# Fitting antibody loops to a halobacterial monooxygenase

This site on the antibiotic biosynthesis monooxygenase from Halobacteria mixes aromatic and aliphatic side chains with arginines and acids. A binder has to cover the nonpolar surface while leaving the charged groups paired or in water. All structures and binding outcomes described here are computed predictions, and none comes from an assay.

Target sequence: MIIVSNHVRIPESHAETFVQRLKTSHGIEDQPGFVELRVLRPIDADGYITMTTWESQEDYEAWKEGAAFERAHADRSAEETFAAPNEVEIHEVVVERSSD

Starting antibody Fv: VH: QVQLVQSGAEVKKPGSSVKVSCKASGGTFSNTAVGWVRQAPGQGLEWVGSVDPDFGTTNYARKFQGRVTITADKSSNIAYMELTSLRFEDTAVYYCARREVGLGGLPFPVRDGESIVWGQGTTVTVSS VL: QSALTQPPSASGSPGQSVTISCTGTYNDPRSLMLISWYQQHAGKVPKLMIFEVNKRASGVPDRFSGSKSGNTASLTVSGLQAEDEADYYCSSYDSSLGQTVFGGGTKLTVL

The prefixes H: and L: mark the binder's heavy and light chains, each numbered sequentially, and residues without a prefix belong to the target. At the start, CDR-H2 sets H:F55 against F18 and its neighbours and pairs H:D52 and H:D54 with R21. CDR-H3 reaches L22, I28, L37 and W63, while the light chain meets E70, R71 and R76. Each mutant is compared with its parent, the best design so far.

## CDR-H3 and the nonpolar surface

With H:F108W, H:V110F and H:D112A, the modelled interaction is about unchanged, and the parent stays. Position H:108 trades S25, I28 and L37 for W63, while H:110 moves from grazing R71 to resting on G27. H:112 has no stable partner in either form. The larger rings seem to relocate packing without improving it.

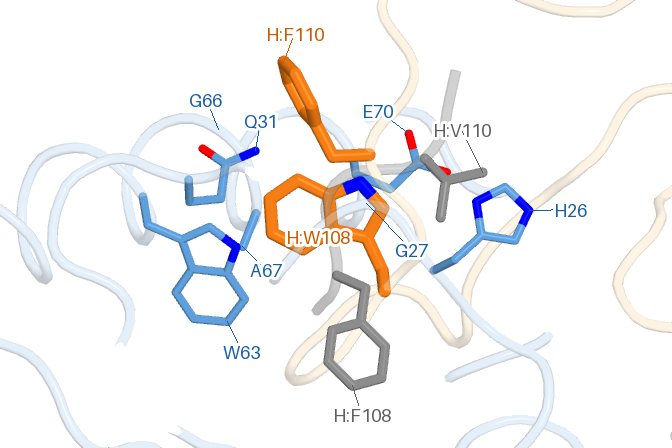
H:F108W and H:V110F are shown near G27 and W63, with old side chains gray, new ones orange and target residues blue. In every panel, a dashed line is a polar contact in that particular model; the text follows the consensus of the predictions, so the two can differ.

H:G102L weakens the modelled interaction and is dropped. The glycine only brushes R21, D75 and A78, and the mutant cannot be placed reliably. The loop may need glycine's small size or backbone freedom here.

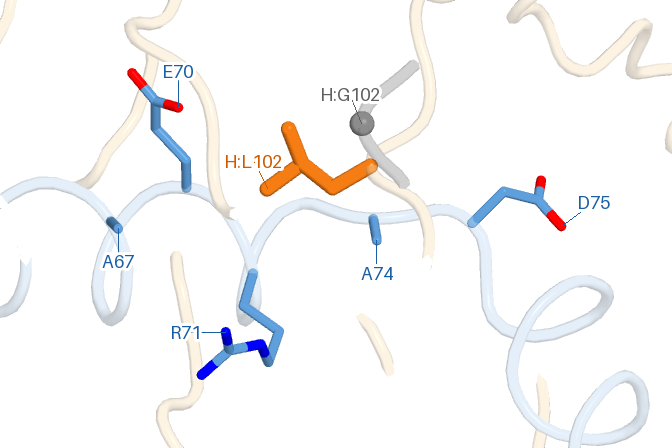
H:G102L is shown with R71, A74 and D75.

Combining H:L103P with H:R111W leaves the modelled interaction much the same, so neither is kept. In the parent, H:L103 lies against R21 and H:R111 has no lasting contact. The mutant's pose is uncertain, so contacts cannot explain this tolerance.

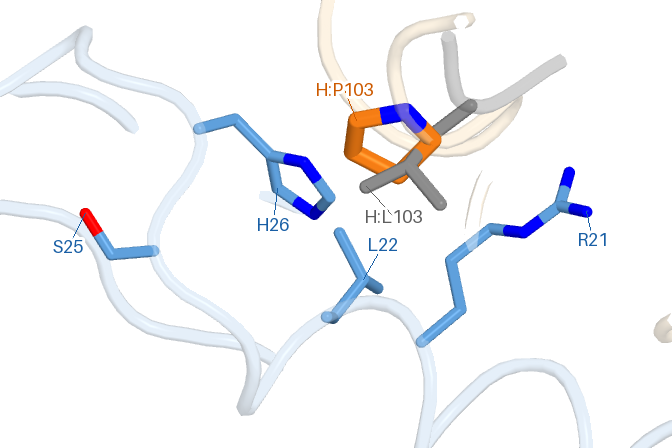
H:L103P appears beside R21, L22, S25 and H26.

H:G105D gives a weaker modelled interaction and is discarded. The glycine lightly touches N6 and N86, and no dependable pose emerges for aspartate. Adding charge and bulk to a largely nonpolar loop tip could be costly.

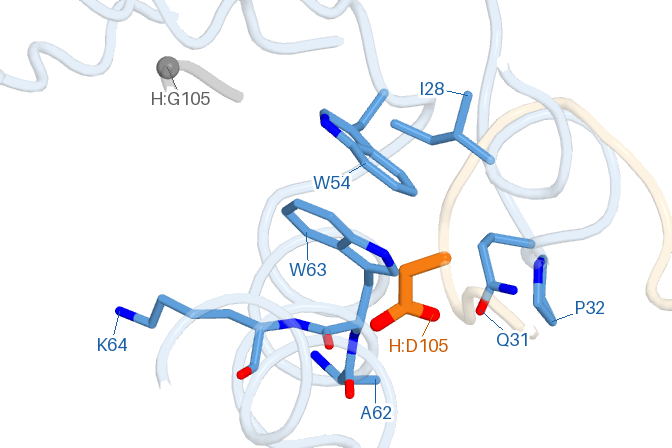
H:G105D is laid onto the parent's pose near I28, W54 and W63.

When H:G105Y comes with H:P107R, the modelled interaction gets weaker, and the parent stands. The original proline skims N6, W63 and A72, but the new side chains cannot be located with confidence. Crowding is plausible, though either mutation could be responsible.

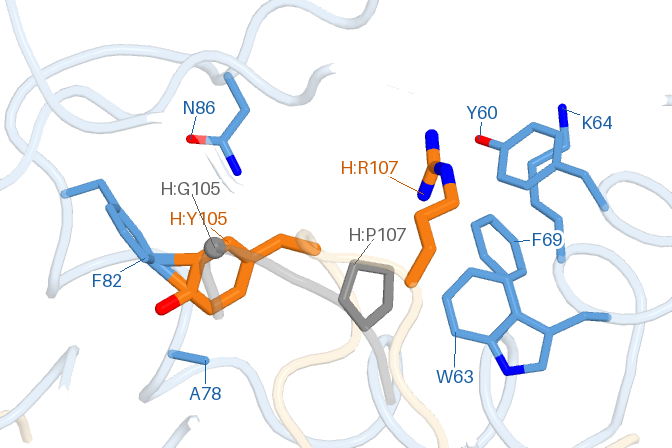
H:G105Y and H:P107R are drawn with W63, F69, F82 and N86.

H:G104L makes the modelled interaction stronger, and this mutant becomes the parent. Where glycine only grazes A78, F82 and N86, leucine packs against R76, probably using the hydrocarbon part of the arginine. Elsewhere, L:M33 gains G66 and L:L34 gains A67, while H:N31 loses its hydrogen bond to R21. Some of the benefit may therefore come from adjustments across the interface.

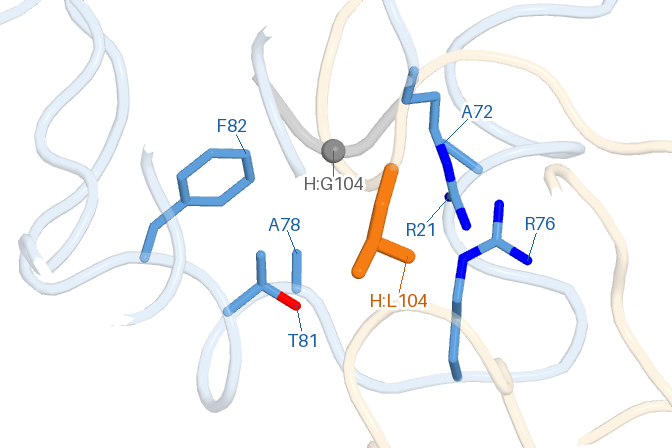
H:G104L sits among R76, A78, T81 and F82.

## CDR-H2 and CDR-H3 around F18 and R21

The mutant carrying H:F55Q, H:R99Y and H:F108I has a far weaker modelled interaction and is set aside. In the parent, H:F55 contacts H14, T17, F18, R21 and T81, H:R99 forms a salt bridge with D75 despite the like-charged R71 nearby, and H:F108 meets I28. The mutant has no reliable pose. Losing aromatic packing and an ion pair could both contribute.

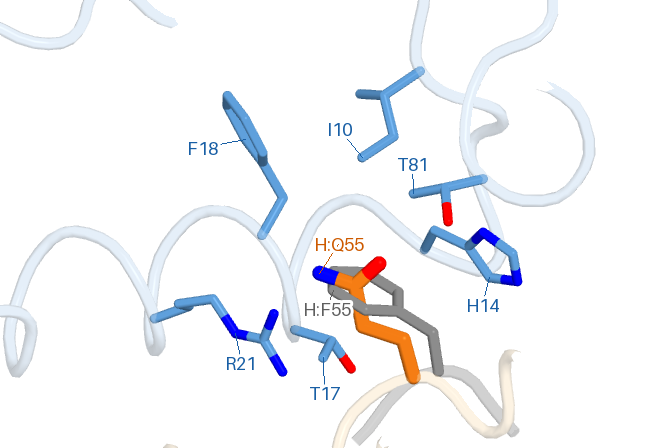
H:F55Q is overlaid on the parent's pose beside H14, T17, F18 and R21.

H:F55I with H:L106M weakens the modelled interaction greatly, and both are dropped. The pair replaces the H:F55 ring and a leucine that rests on F18, leaving the placement uncertain. This mutant and the preceding one both point to the ring's importance, although neither isolates it.

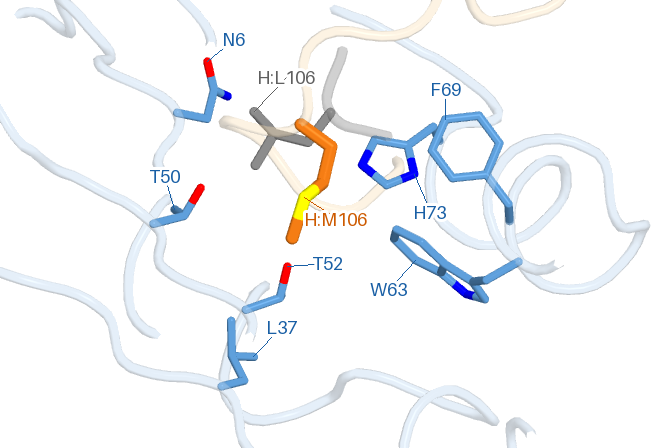
H:L106M is shown with L37, T50 and W63.

H:F108P alone makes little difference to the modelled interaction and is not adopted. The position exchanges I28 for R71. H:L104 picks up F18, H:L106 takes over I28, and H:P107 forms a backbone hydrogen bond with H26. These gains may be offset as H:P107 leaves W63 and L:E52 leaves A67.

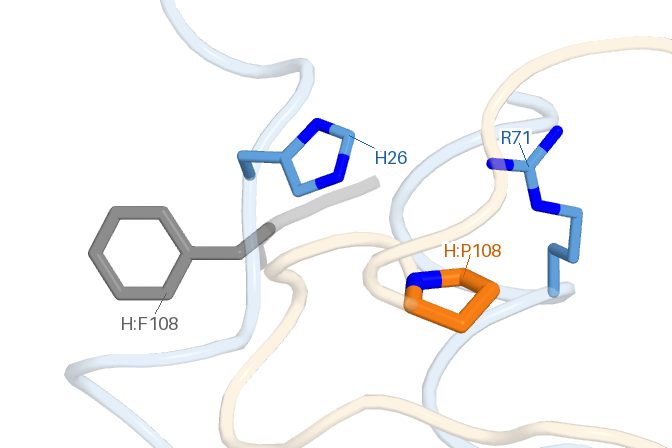
H:F108P appears with H26 and R71, with the parent laid onto the new pose.

With H:N59G and H:R111I, the modelled interaction gets weaker, so the parent is retained. Glycine gives up the asparagine's faint contact with D75 and R76. Isoleucine merely brushes R71, whereas the arginine packs against H26. L:E52 also loses A67, and the restored hydrogen bond from H:N31 to R21 apparently does not compensate.

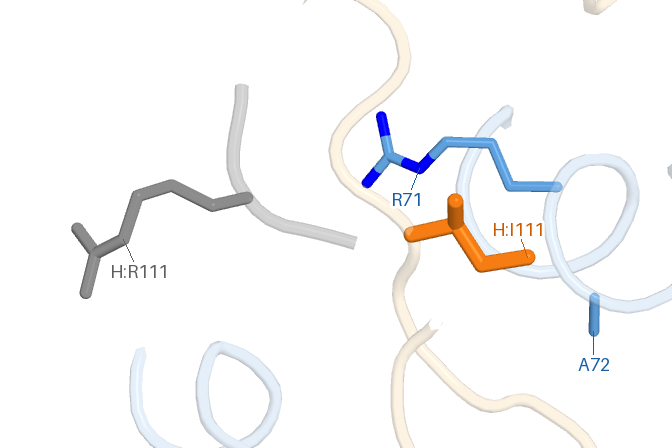
H:R111I is drawn near R71 and A72, with the parent laid onto the new pose.

Together, H:D52G, H:P107H and H:E114D make the modelled interaction much weaker and are rejected. The parent's H:D52 forms salt bridges with R21 and R76, H:P107 lies on W63, and H:E114 has no regular partner. Removing the acid between the arginines is a likely cost, but the mutant's pose is unresolved and the histidine could also interfere.

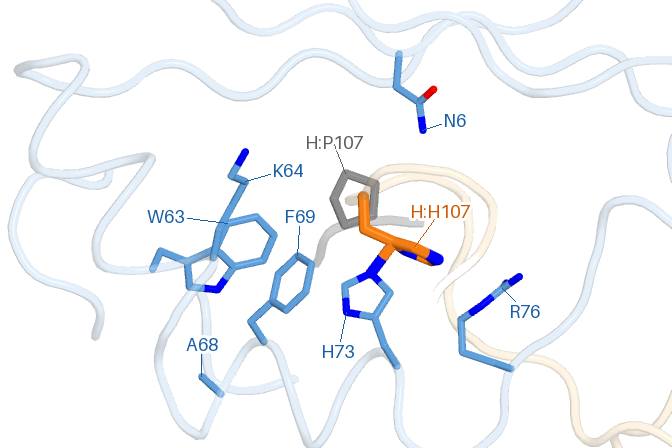
H:P107H is shown among W63, F69 and H73.

H:L103I plus H:E114Y yields a weaker modelled interaction, and neither is carried forward. H:L103 contacts R21 and L22 in the parent, while H:E114 makes no steady contact. Branching nearer the backbone might spoil the fit at H:103, but without a trustworthy pose the cause remains open.

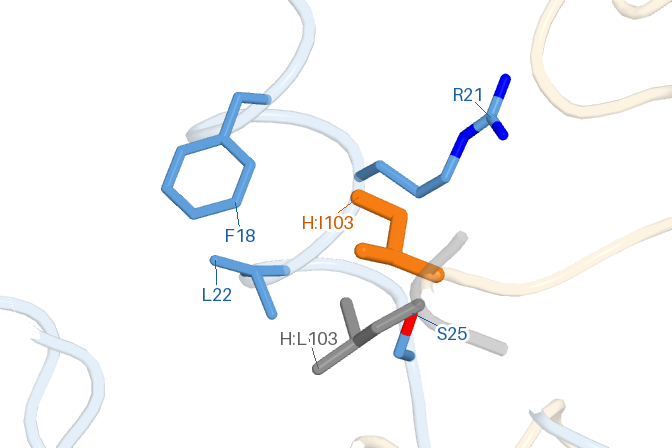
H:L103I appears with F18, R21, L22 and S25.

## The light chain and neighbouring heavy-chain loops

H:T58Q, L:M33L and L:E52V weaken the modelled interaction and are discarded. None of the new residues holds a contact, whereas H:T58 grazes S77 and E80, L:M33 covers E65 and G66, and L:E52 touches A67 and pairs with R71. The pose shifts, bringing H:L106 onto W63 and moving L:L34 from A67 and R71 to F69. Valine cannot replace the salt bridge, which may explain part of the decline.

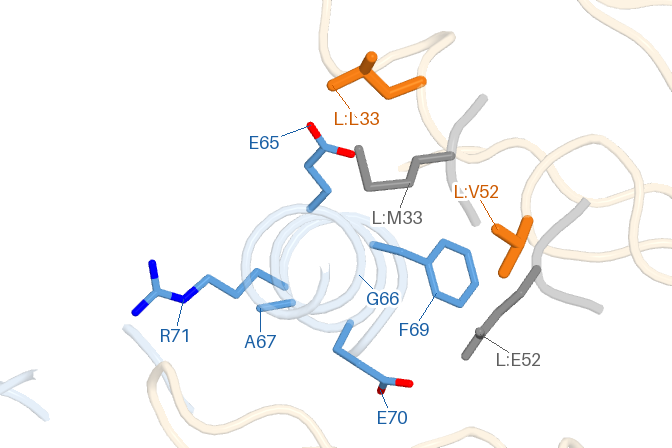
L:M33L and L:E52V are shown with E65, G66, A67 and R71.

With H:L106I, H:F108P and L:Y93I, the modelled interaction gets stronger, and all three enter the parent. In a shifted pose, H:106 moves from F18 to S25, I28 and L37, while H:P108 gives up I28 and only skims S25, G27 and R71. L:I93 keeps the tyrosine's contact with A74. H:L104 gains F18 and the H:G105 backbone bonds to W63, although H:L103 loses L22 and H:P107 loses W63. Since H:F108P alone is neutral, the gain presumably needs at least one of its companions.

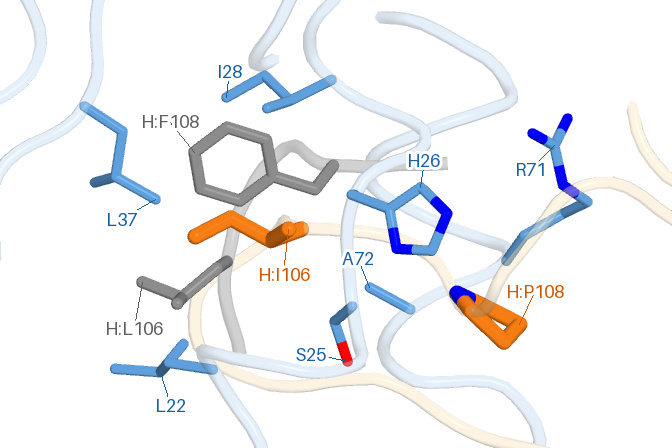
H:L106I and H:F108P appear near S25, I28, L37 and R71, with the parent laid onto the new pose.

L:S95G leads to a weaker modelled interaction and is dropped. Serine barely reaches E70, whereas glycine makes a backbone hydrogen bond to R76. Farther away, H:N31 rearranges its hydrogen bonds and H:F55 gains A78, but H:D54 loses T17 and H:T57 loses E80. Those losses, or the added flexibility, may outweigh the new bond.

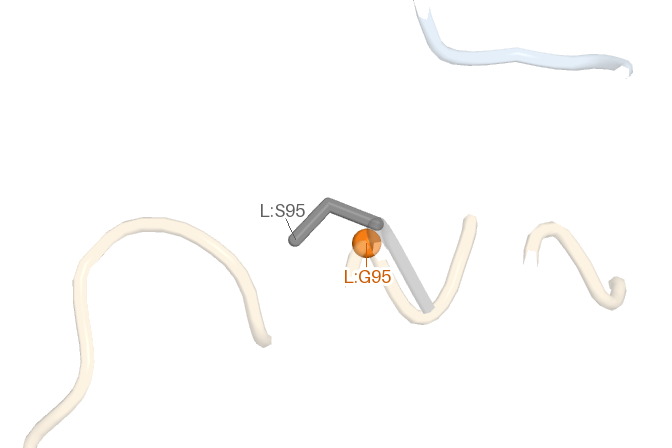
L:S95G is shown with the parent laid onto the new pose and no target residue near enough to draw.

The combination of H:T57K, L:M33L and L:T100R makes the modelled interaction far weaker, and the parent stays. H:T57 hydrogen-bonds to S77 and touches E80, L:M33 rests on G66 and A67, and L:T100 bonds to D75 through backbone and side chain. The mutant cannot be placed confidently. Long cations may fit poorly where short hydroxyl side chains serve, even beside acids.

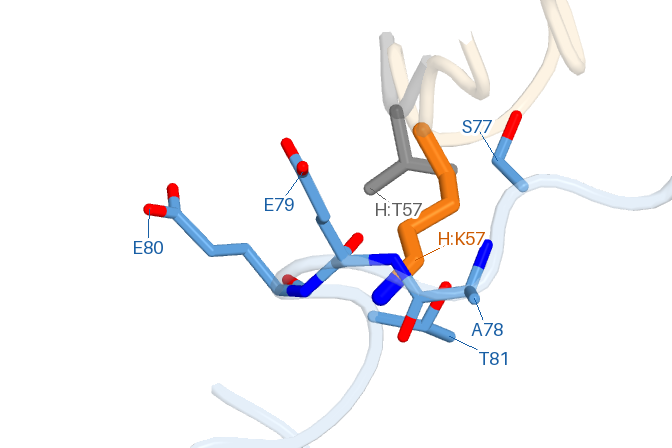
H:T57K is laid onto the parent's pose beside S77, E79 and E80.

H:P109S with L:M33A strengthens the modelled interaction, giving a new parent. H:109 exchanges packing against H26 for a backbone hydrogen bond to R71, and L:33 withdraws from G66 to just brush A67. H:P108 gains a backbone bond with H26, H:L103 reaches F82, and H:N59 meets R76. Removing the proline may let the loop settle, but the smaller light-chain residue could contribute too.

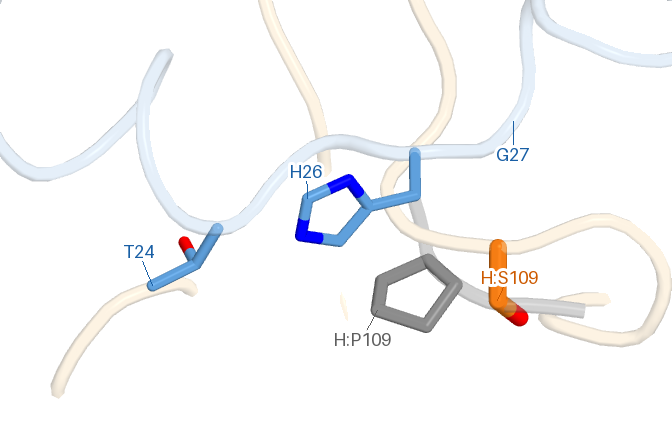
H:P109S is drawn with T24, H26 and G27.

Under L:Q99R, the modelled interaction gets weaker, so the glutamine stays. Both residues only graze D75, and arginine gains no salt bridge. L:R30 loses G66, while an unfavorable approach of L:D28 to E70 disappears. These mixed changes do not clearly explain the result.

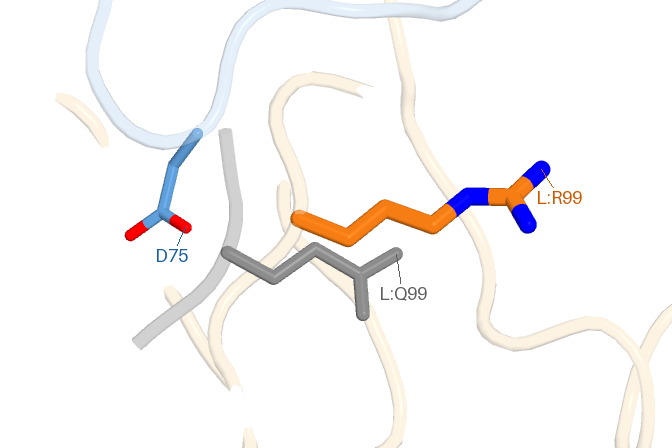
L:Q99R is shown beside D75.

## The whole interface

The best design carries H:G104L, H:L106I, H:F108P, H:P109S, L:M33A and L:Y93I. Its modelled interaction is far stronger than the starting design's, and the interface is predicted with moderate confidence.

Final sequence: VH: QVQLVQSGAEVKKPGSSVKVSCKASGGTFSNTAVGWVRQAPGQGLEWVGSVDPDFGTTNYARKFQGRVTITADKSSNIAYMELTSLRFEDTAVYYCARREVGLLGIPPSVRDGESIVWGQGTTVTVSS VL: QSALTQPPSASGSPGQSVTISCTGTYNDPRSLALISWYQQHAGKVPKLMIFEVNKRASGVPDRFSGSKSGNTASLTVSGLQAEDEADYYCSSIDSSLGQTVFGGGTKLTVL

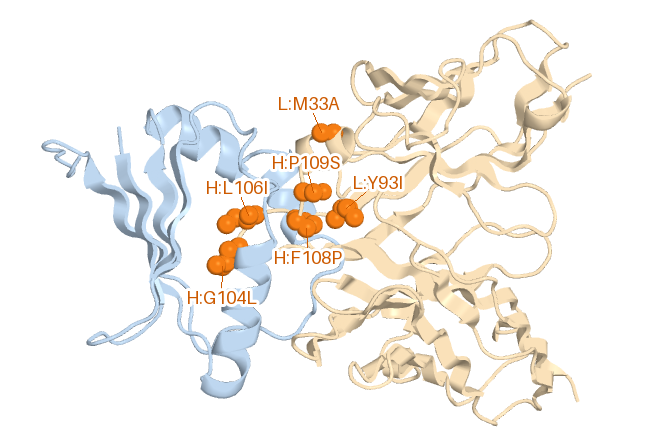
The final complex shows the target in pale blue, the binder in pale orange and the mutated side chains as orange spheres.

The predictions favor an aliphatic CDR-H3 tip, with H:L103 and H:L104 against F18 and F82, and H:I106 against I28 and L37. Of the retained mutations, only H:G104L shows a benefit on its own. Glycine is preferred at H:102, whose backbone bonds to R21, and at H:105, whose backbone bonds to W63 and H73. From H:107 to H:109, prolines and serine offer backbone hydrogen bonds to G27, H26 and R71, and no aromatic ring is needed.

Around that loop, the models favor an aromatic residue at H:55, acids at H:52 and H:54 facing R21, an acid at L:52 facing R71, and threonine at L:100 for D75. These preferences rest on contacts and combined mutations, so they are less certain. The predictions argue against filling H:102 or H:105, introducing glycine at L:95, or adding long cations merely because a target acid lies nearby.